# Substitutions in a minibinder against peptidoglycan-associated lipoprotein

The target was a bacterial peptidoglycan-associated lipoprotein.

Target sequence: MILRKPLLRKLLIPGMLFLGACGCNKSAVVAPTLAPPPPAVIHPSLGDVFFDFDKSELRADAVEQLKTNANWLGENAGRKVIIEGHCDERGTNEYNLALGERRANSAKNYIVNLGVEPVRLKTVSYGEEKPFAEGHNEEAWSQNRRAHFVAE

Starting binder sequence: MDEDSTIMVLKDGTELEVLRVDYEKNTLIVRDLKDGTEFEFRFSPEGSKDSAELRNLETGEIISPYKPV

This is the structural model for those sequences.
Amino acid sequence: MILRKPLLRKLLIPGMLFLGACGCNKSAVVAPTLAPPPPAVIHPSLGDVFFDFDKSELRADAVEQLKTNANWLGENAGRKVIIEGHCDERGTNEYNLALGERRANSAKNYIVNLGVEPVRLKTVSYGEEKPFAEGHNEEAWSQNRRAHFVAE
Amino acid sequence: MDEDSTIMVLKDGTELEVLRVDYEKNTLIVRDLKDGTEFEFRFSPEGSKDSAELRNLETGEIISPYKPV
């Protein structure tokens, strides 16, 4: 009695082809070209930078804002800035404290690489504890994912 | 205070200086700025609201800063 041969082959083929053909091709959905950043009030001289979910990597718009922030620091010698790391509510408080730390340091390191003395930049993480926008939706969450700049 | 260190601010206002981060082990070594006590701080990457624990490095005591009162 030989039961093992035909059933396994049939099960593998249909599911794999259908899933692949579905093409959950989110790369084709790179609709960020259609999703504007928060309404760009003219790049503030010392403005905040924003992050994608679960990321501490600097987006292209964040890099442009950090160049503007570095220019502010160059024009305001002797001034210091606090960089506050913030997260949306998803995840444990502890995970988001660590993510906020990472976000604040990503921003700091970029500004230091532009020539600002590290001693002028302090970093703080609030994790998810100080939301900028209330709500359980992407509109609020995207506002909460930021490195917030405070001049001392 | 070390200017290269990030400060983590807890819900109750407690300030912890980050001394070391190990993202592979999901751990931090932190120091309470008030009394200098050092803790190991573990965190979950999966988005669970389960509390992580602070482990006092000197005594081994485990504290959960997010347990309900």
């Amino acid at each position: 009695m030989i039961l093992r041969k035909p059933l396994l082959r049939k099960l593998l083929i249909p599911g794999m082809l259908f899933l692949g053909a579905c093409g959950c091709n989110k790369s084709a959905v790179v609709a960020p070209t259609l999703a504007p950043p928060p309404p760009a009030v003219i790049h503030p001289s010392l403005g905040d930078v924003f992050f994608d979910f679960d990321k501490s990597e600097l987006r292209a718009d964040a890099v442009e804002q950090l160049k503007t922030n570095a220019n502010w620091l160059g024009e305001n010698a002797g001034r210091k800035v606090i960089i506050e790391g913030h997260c949306d509510e998803r995840g444990t408080n502890e995970y988001n404290l660590a993510l906020g730390e990472r976000r604040a340091n990503s921003a700091k390191n970029y500004i230091v690489n532009l020539g600002v003395e590290p001693v002028r930049l302090k970093t703080v993480s609030y994790g998810e504890e100080k939301p900028f926008a209330e709500g359980h939706n992407e509109e609020a969450w995207s506002q909460n994912r930021r490195a917030h700049f405070v001049a001392e | 205070m070390d200017e290269d260190s990030t400060i983590m601010v807890l819900k109750d206002g407690t300030e912890l200086e980050v001394l070391r981060v190990d993202y592979e082990k999901n751990t931090l070594i932190v120091r309470d700025l008030k009394d200098g006590t050092e803790f190991e701080f573990r965190f979950s990457p999966e988005g669970s609201k389960d509390s992580a624990e602070l482990r006092n490095l000197e005594t081994g005591e485990i504290i959960s800063p997010y347990k309900p009162v």

All structures and effects described here were computed, and none was measured experimentally.

## Round 1: T6M

The starting binder served as the parent sequence. Its loop residue Thr6 lay against target Glu101, Thr123 and Val124 and hydrogen-bonded to Asn105 and Thr123. With methionine there, predicted affinity was far lower. No reliable binding mode emerged, probably because methionine lacks the hydroxyl suited to this polar site.

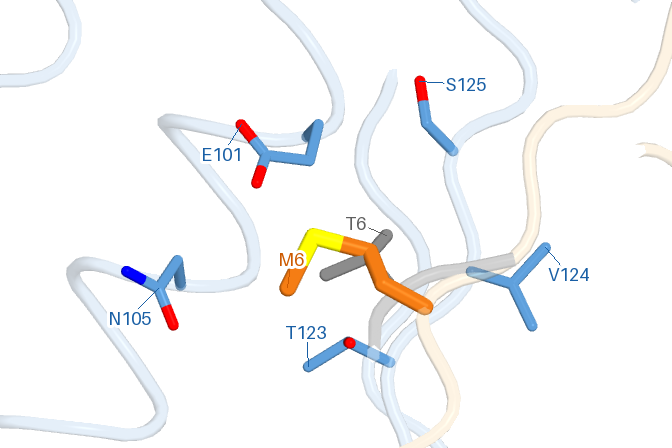
T6M beside target Glu101, Asn105 and Thr123, with the old side chain gray, the new one orange and target residues blue. Only one of the repeated predictions is pictured each time, with dashes for its possible hydrogen bonds; the description keeps to bonds found in a majority of the models.

## Round 2: S48T

Binder Ser48, in a loop, only grazed target Thr92. Predicted affinity was essentially unchanged with threonine. The contact stayed marginal, so the added methyl group apparently found little to do, and the substitution was not kept.

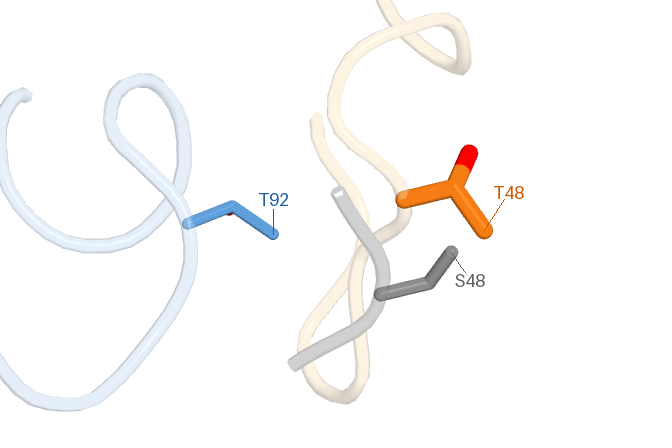
S48T near target Thr92, with the old binder laid onto the new pose.

## Round 3: V9L

Val9, in the binder's first strand, formed a backbone hydrogen bond with target Ser125 and rested against Tyr126. The leucine variant was a poorer predicted binder. Its placement was uncertain; leucine, which lacks valine's β-branching, may have supported the strand pairing less well.

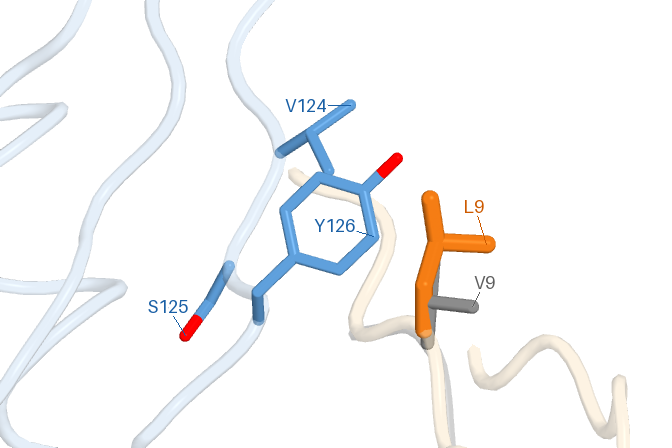
V9L beside target Val124, Ser125 and Tyr126.

## Round 4: T6I

Isoleucine replaced binder Thr6, the hydrogen-bond partner of target Asn105 and Thr123. Predicted affinity decreased sharply, and the complex could not be modelled with confidence. Isoleucine preserves threonine's branching, which pointed to the missing hydroxyl or the extra bulk, both shared with methionine, as the cause.

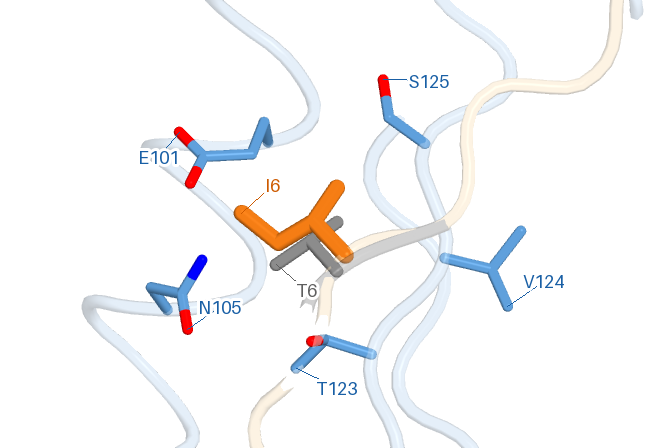
T6I laid onto the earlier design's pose, near target Glu101, Asn105 and Thr123.

## Round 5: V9I

Binder Val9, next to target Ser125 and Tyr126, became isoleucine. Predicted affinity held about level, and valine stayed. Ile9 preserved both contacts and also reached target Val124. Alongside the leucine result, this suggested that β-branching mattered more here than size.

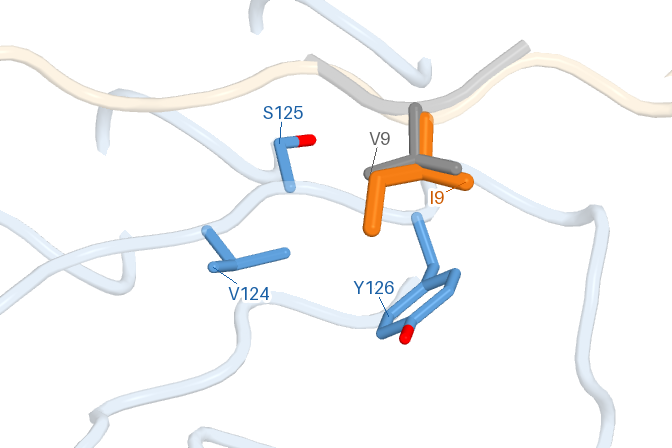
V9I beside target Val124, Ser125 and Tyr126.

## Round 6: F43R

Phe43, in the binder's fourth strand, covered Glu94, Tyr95 and Ala98 on a target helix. Substituting arginine was expected to reduce affinity. No dependable pose was found. Despite the nearby glutamate, this patch seemed to prefer an aromatic ring to a flexible, charged chain.

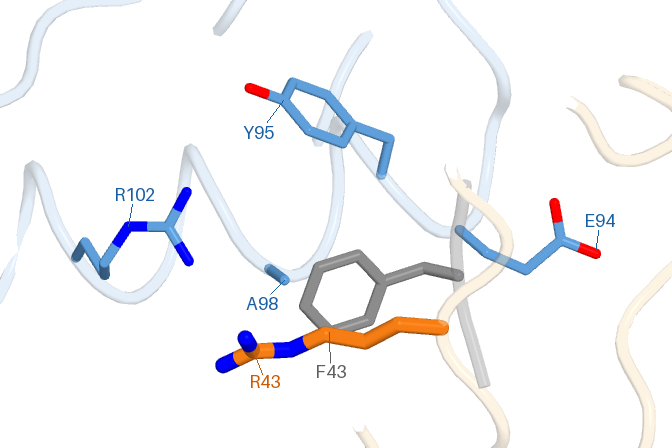
F43R facing target Glu94, Tyr95, Ala98 and Arg102.

## Round 7: T6I+R42K

In the parent sequence, Thr6 hydrogen-bonded to target Asn105 and Thr123, while Arg42 in the fourth strand brushed target Glu94. The double variant was a much poorer predicted binder. Its position on the target was unresolved. T6I alone had behaved similarly and probably accounted for the loss.

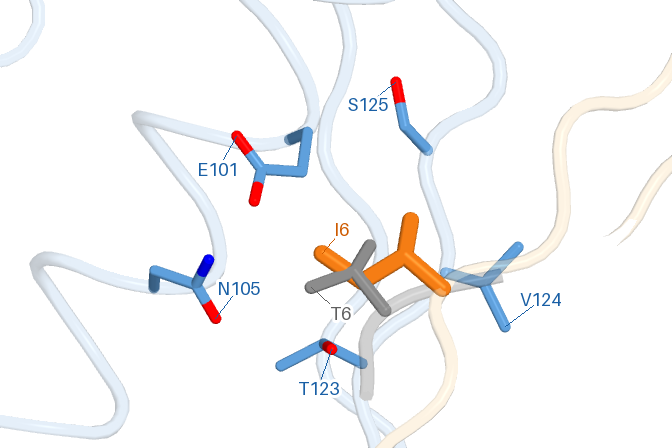
T6I among target Glu101, Asn105, Thr123 and Val124.

## Round 8: S64T

Binder loop residue Ser64 had no lasting contact with the target. Changing it to threonine left predicted affinity about the same. Thr64 was equally uninvolved and was not adopted.

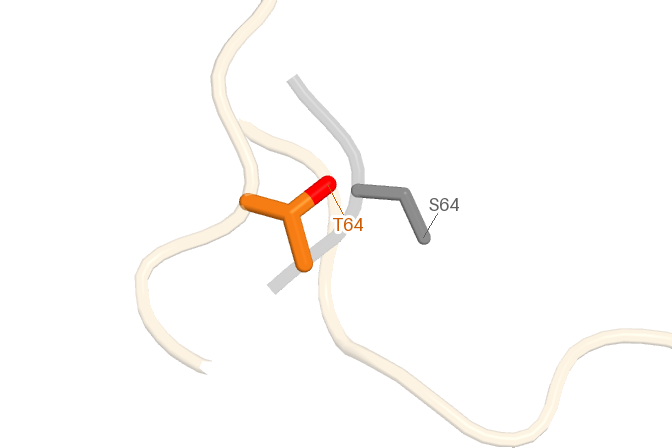
S64T, with no target residue close enough to draw.

## Round 9: I7Y+A52R

Binder Ile7, in the first strand, paired through its backbone with target Thr123 and Ser125. Binder loop residue Ala52 touched target Glu94 and made a backbone hydrogen bond to it. Predicted affinity was lower with the two substitutions. No trustworthy pose remained; either larger side chain could have disturbed the fit, but their effects could not be separated.

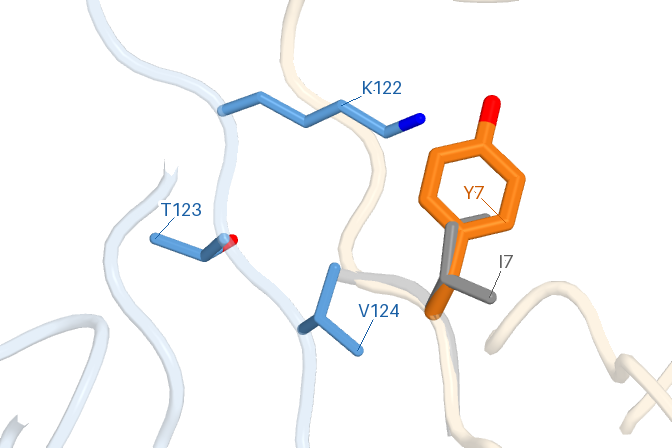
I7Y beside target Lys122, Thr123 and Val124.

## Round 10: M8L+L28M

Met8, in the binder's first strand, leaned on target Leu97, and Leu28, in its third, scarcely reached target Ala98. Predicted affinity increased greatly, and this variant became the parent sequence.

Met28 settled against target Ala98 and Glu101, while Leu8 lightly touched Leu97, Glu101 and Ser125. Binder Tyr66 also gained contact with target Glu129. Methionine's longer, flexible chain plausibly filled space beside the helix, although this round alone could not assign the credit.

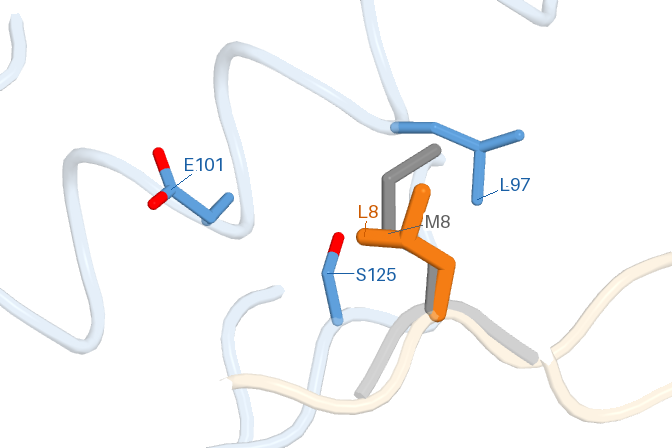
M8L near target Leu97, Glu101 and Ser125.

## Round 11: S44P

Binder loop residue Ser44 skimmed target Thr92 and Tyr95. The proline variant was a better predicted binder and was carried forward.

Pro44 made the same faint contacts, but the pose shifted: binder Tyr66 met target Glu94, and binder Ala52 lost its backbone hydrogen bond to that residue. Proline may have stiffened the loop in a favorable shape.

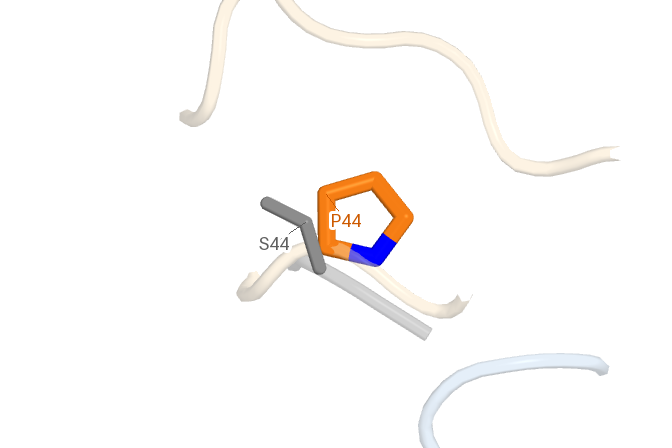
S44P, with no target residue near enough to be shown.

## Round 12: M1Q

Met1, at the binder's N-terminus, made no persistent target contact. With glutamine, predicted affinity was much lower. Gln1 made none either, so local contacts did not explain the result. Elsewhere, binder Glu46 replaced Pro45 against target Tyr95 and approached target Asp54, a possible source of charge repulsion.

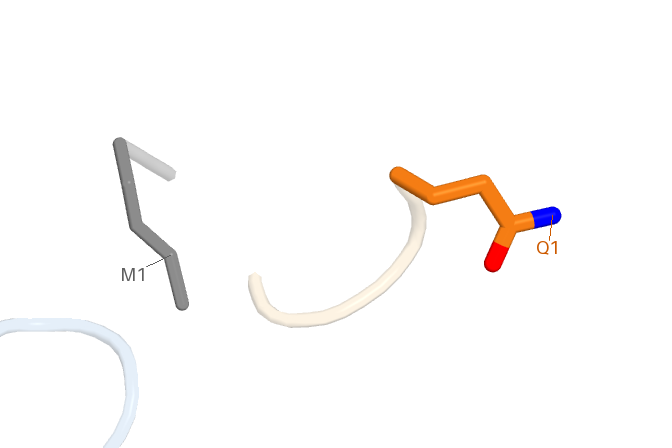
M1Q, with the old binder laid onto the new pose and no target residue within drawing range.

## Round 13: L10Y+E46I+L54F

Leu10, in the binder's first strand, contacted target Leu97. Binder loop residue Glu46 grazed target Gly91, and Leu54, in the fifth strand, had no stable target partner. Together the substitutions were expected to enhance affinity, and all three entered the parent sequence.

Tyr10 stayed on target Leu97, Ile46 nestled against Phe53, Gly91 and Tyr95, and Phe54 reached Glu94. Binder Lys11 gained a backbone hydrogen bond to target Glu129, while binder Phe41, Pro45 and Tyr66 lost contact with target Leu97, Tyr95 and Asn93, respectively. Trading an acid near target Asp54 for a hydrophobic group may have helped, but no substitution was tested alone.

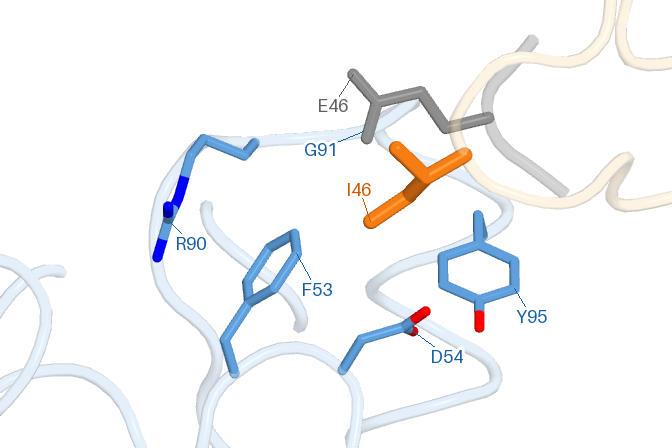
E46I among target Phe53, Asp54, Gly91 and Tyr95.

## Round 14: E3L

Binder loop residue Glu3 touched target Val119 and made a backbone hydrogen bond to Lys108. Leucine gave a comparable predicted binder and was not retained. Leu3 held neither contact, suggesting that they contributed little.

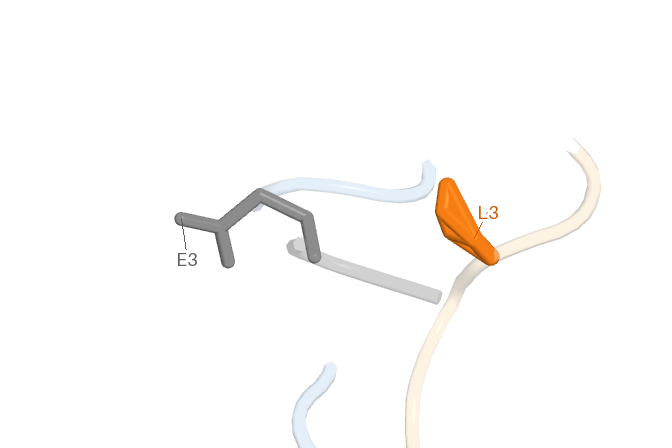
E3L, with the old binder laid onto the new pose and no target residue close enough to appear.

## Round 15: E15L+F43Y

Glu15, in the binder's second strand, had no regular target contact, whereas Phe43 lay across target Glu94, Tyr95 and Ala98. Predicted affinity hardly moved with the pair, and the parent sequence stood.

Leu15 remained unengaged, and Tyr43 kept target Tyr95 and Ala98 but not Glu94, which binder Tyr10 now met. Binder Leu8 lost its contact with target Leu97, and binder Lys11 its hydrogen bond to target Glu129. Keeping an aromatic ring probably explained why tyrosine was tolerated where arginine was not.

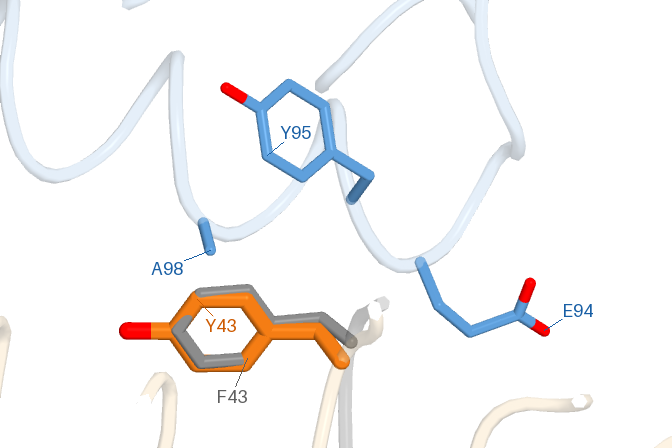
F43Y facing target Glu94, Tyr95 and Ala98.

## Round 16: I46S

Binder Ile46 sat against target Phe53, Gly91 and Tyr95. Predicted affinity decreased when serine took its place. Ser46 lost target Phe53 and only brushed the other two, consistent with this aromatic patch needing a sizeable nonpolar partner.

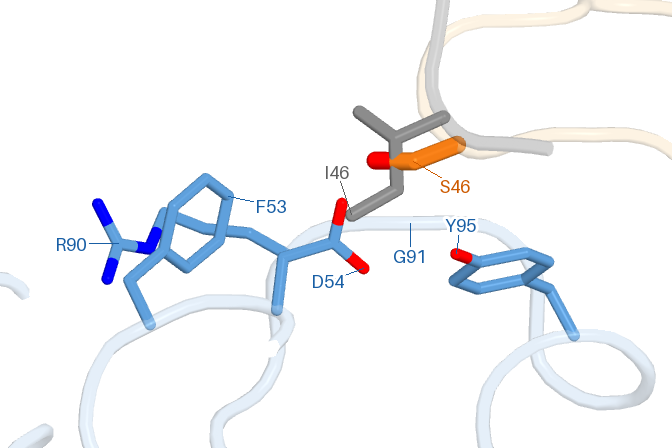
I46S near target Phe53, Gly91 and Tyr95.

## Round 17: M28L

Binder Met28, in contact with target Ala98 and Glu101, was returned to leucine. The reversion was expected to reduce affinity. Leu28 made only a glancing contact with Ala98, supporting the idea that methionine's reach contributed to the gain in round 10.

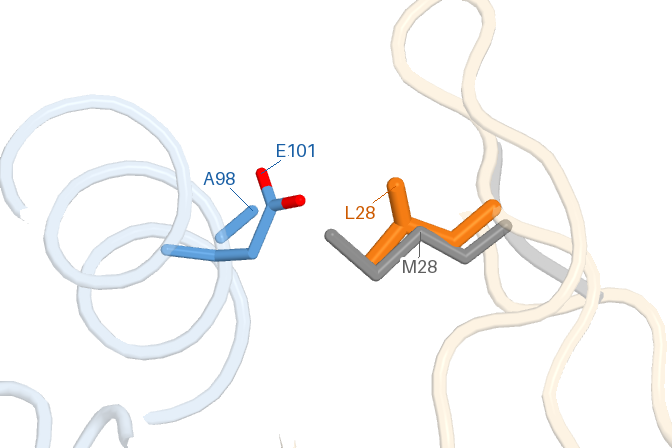
M28L beside target Ala98 and Glu101.

## Round 18: Y23D

Binder loop residue Tyr23 hydrogen-bonded to target Glu101 and lay along Arg102. Aspartate made for a poorer predicted binder. Asp23 lost the hydrogen bond and hardly reached Arg102. It was probably too short, and its charge ill suited to target Glu101.

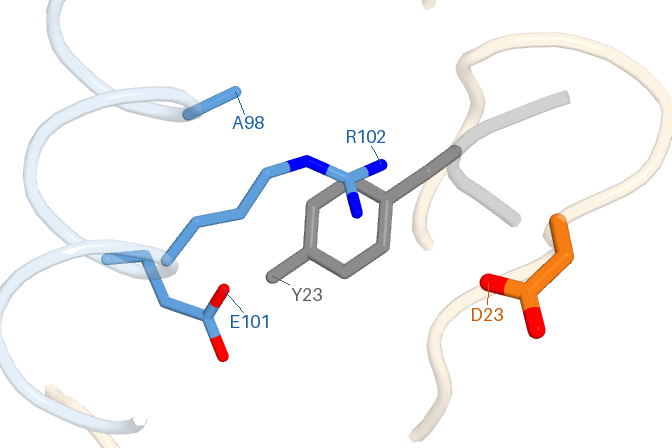
Y23D near target Ala98, Glu101 and Arg102.

## Round 19: F41L

Phe41, in the binder's fourth strand, rested on target Glu94. Predicted affinity was higher with leucine, and the substitution was kept. Leu41 touched the same residue, so the contacts offered no explanation; a smaller side chain may simply have fitted more comfortably.

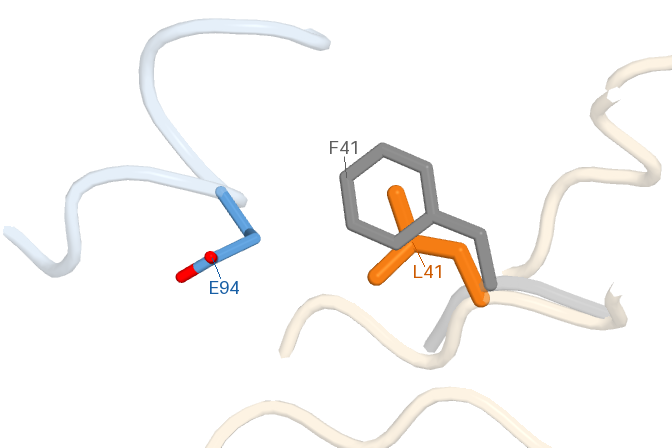
F41L beside target Glu94.

## M8L+L10Y+L28M+F41L+S44P+E46I+L54F

The variant from round 19 was the best overall, with far higher predicted affinity than the starting binder.

Final sequence: MDEDSTILVYKDGTELEVLRVDYEKNTMIVRDLKDGTEFELRFPPIGSKDSAEFRNLETGEIISPYKPV

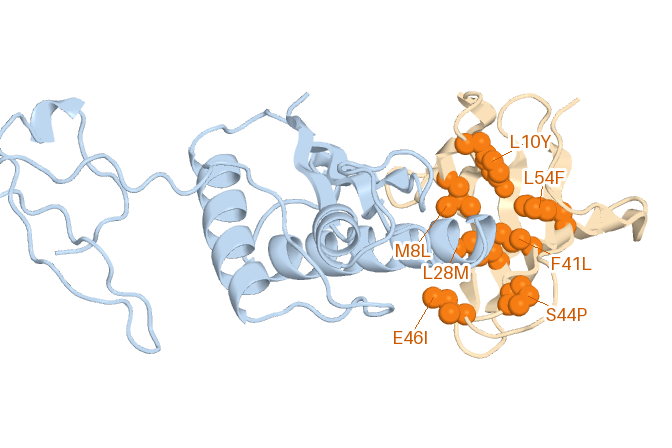
The final complex, with the target pale blue, the binder pale orange and side chains that differ from the start as orange spheres.

The predictions favored a binder whose first strand paired, through the backbones of positions 7 and 9, with target Thr123 and Ser125. They preferred threonine at position 6, hydrogen-bonded to target Asn105 and Thr123, and β-branched valine or isoleucine at position 9.

Along the target helix from Glu94 to Arg102, they favored tyrosine at binder position 23, methionine at 28, leucine at 41 and an aromatic ring at 43. In the following binder loop, proline suited position 44, and hydrophobic isoleucine at 46 suited target Phe53 and Tyr95. Binder Leu8, Tyr10 and Phe54 also lined the interface, though their separate contributions were unknown.

The predictions argued against larger nonpolar residues at binder position 6, leucine at 9 or 28, aspartate at 23, arginine at 43, serine at 46 and, for unclear reasons, glutamine at 1.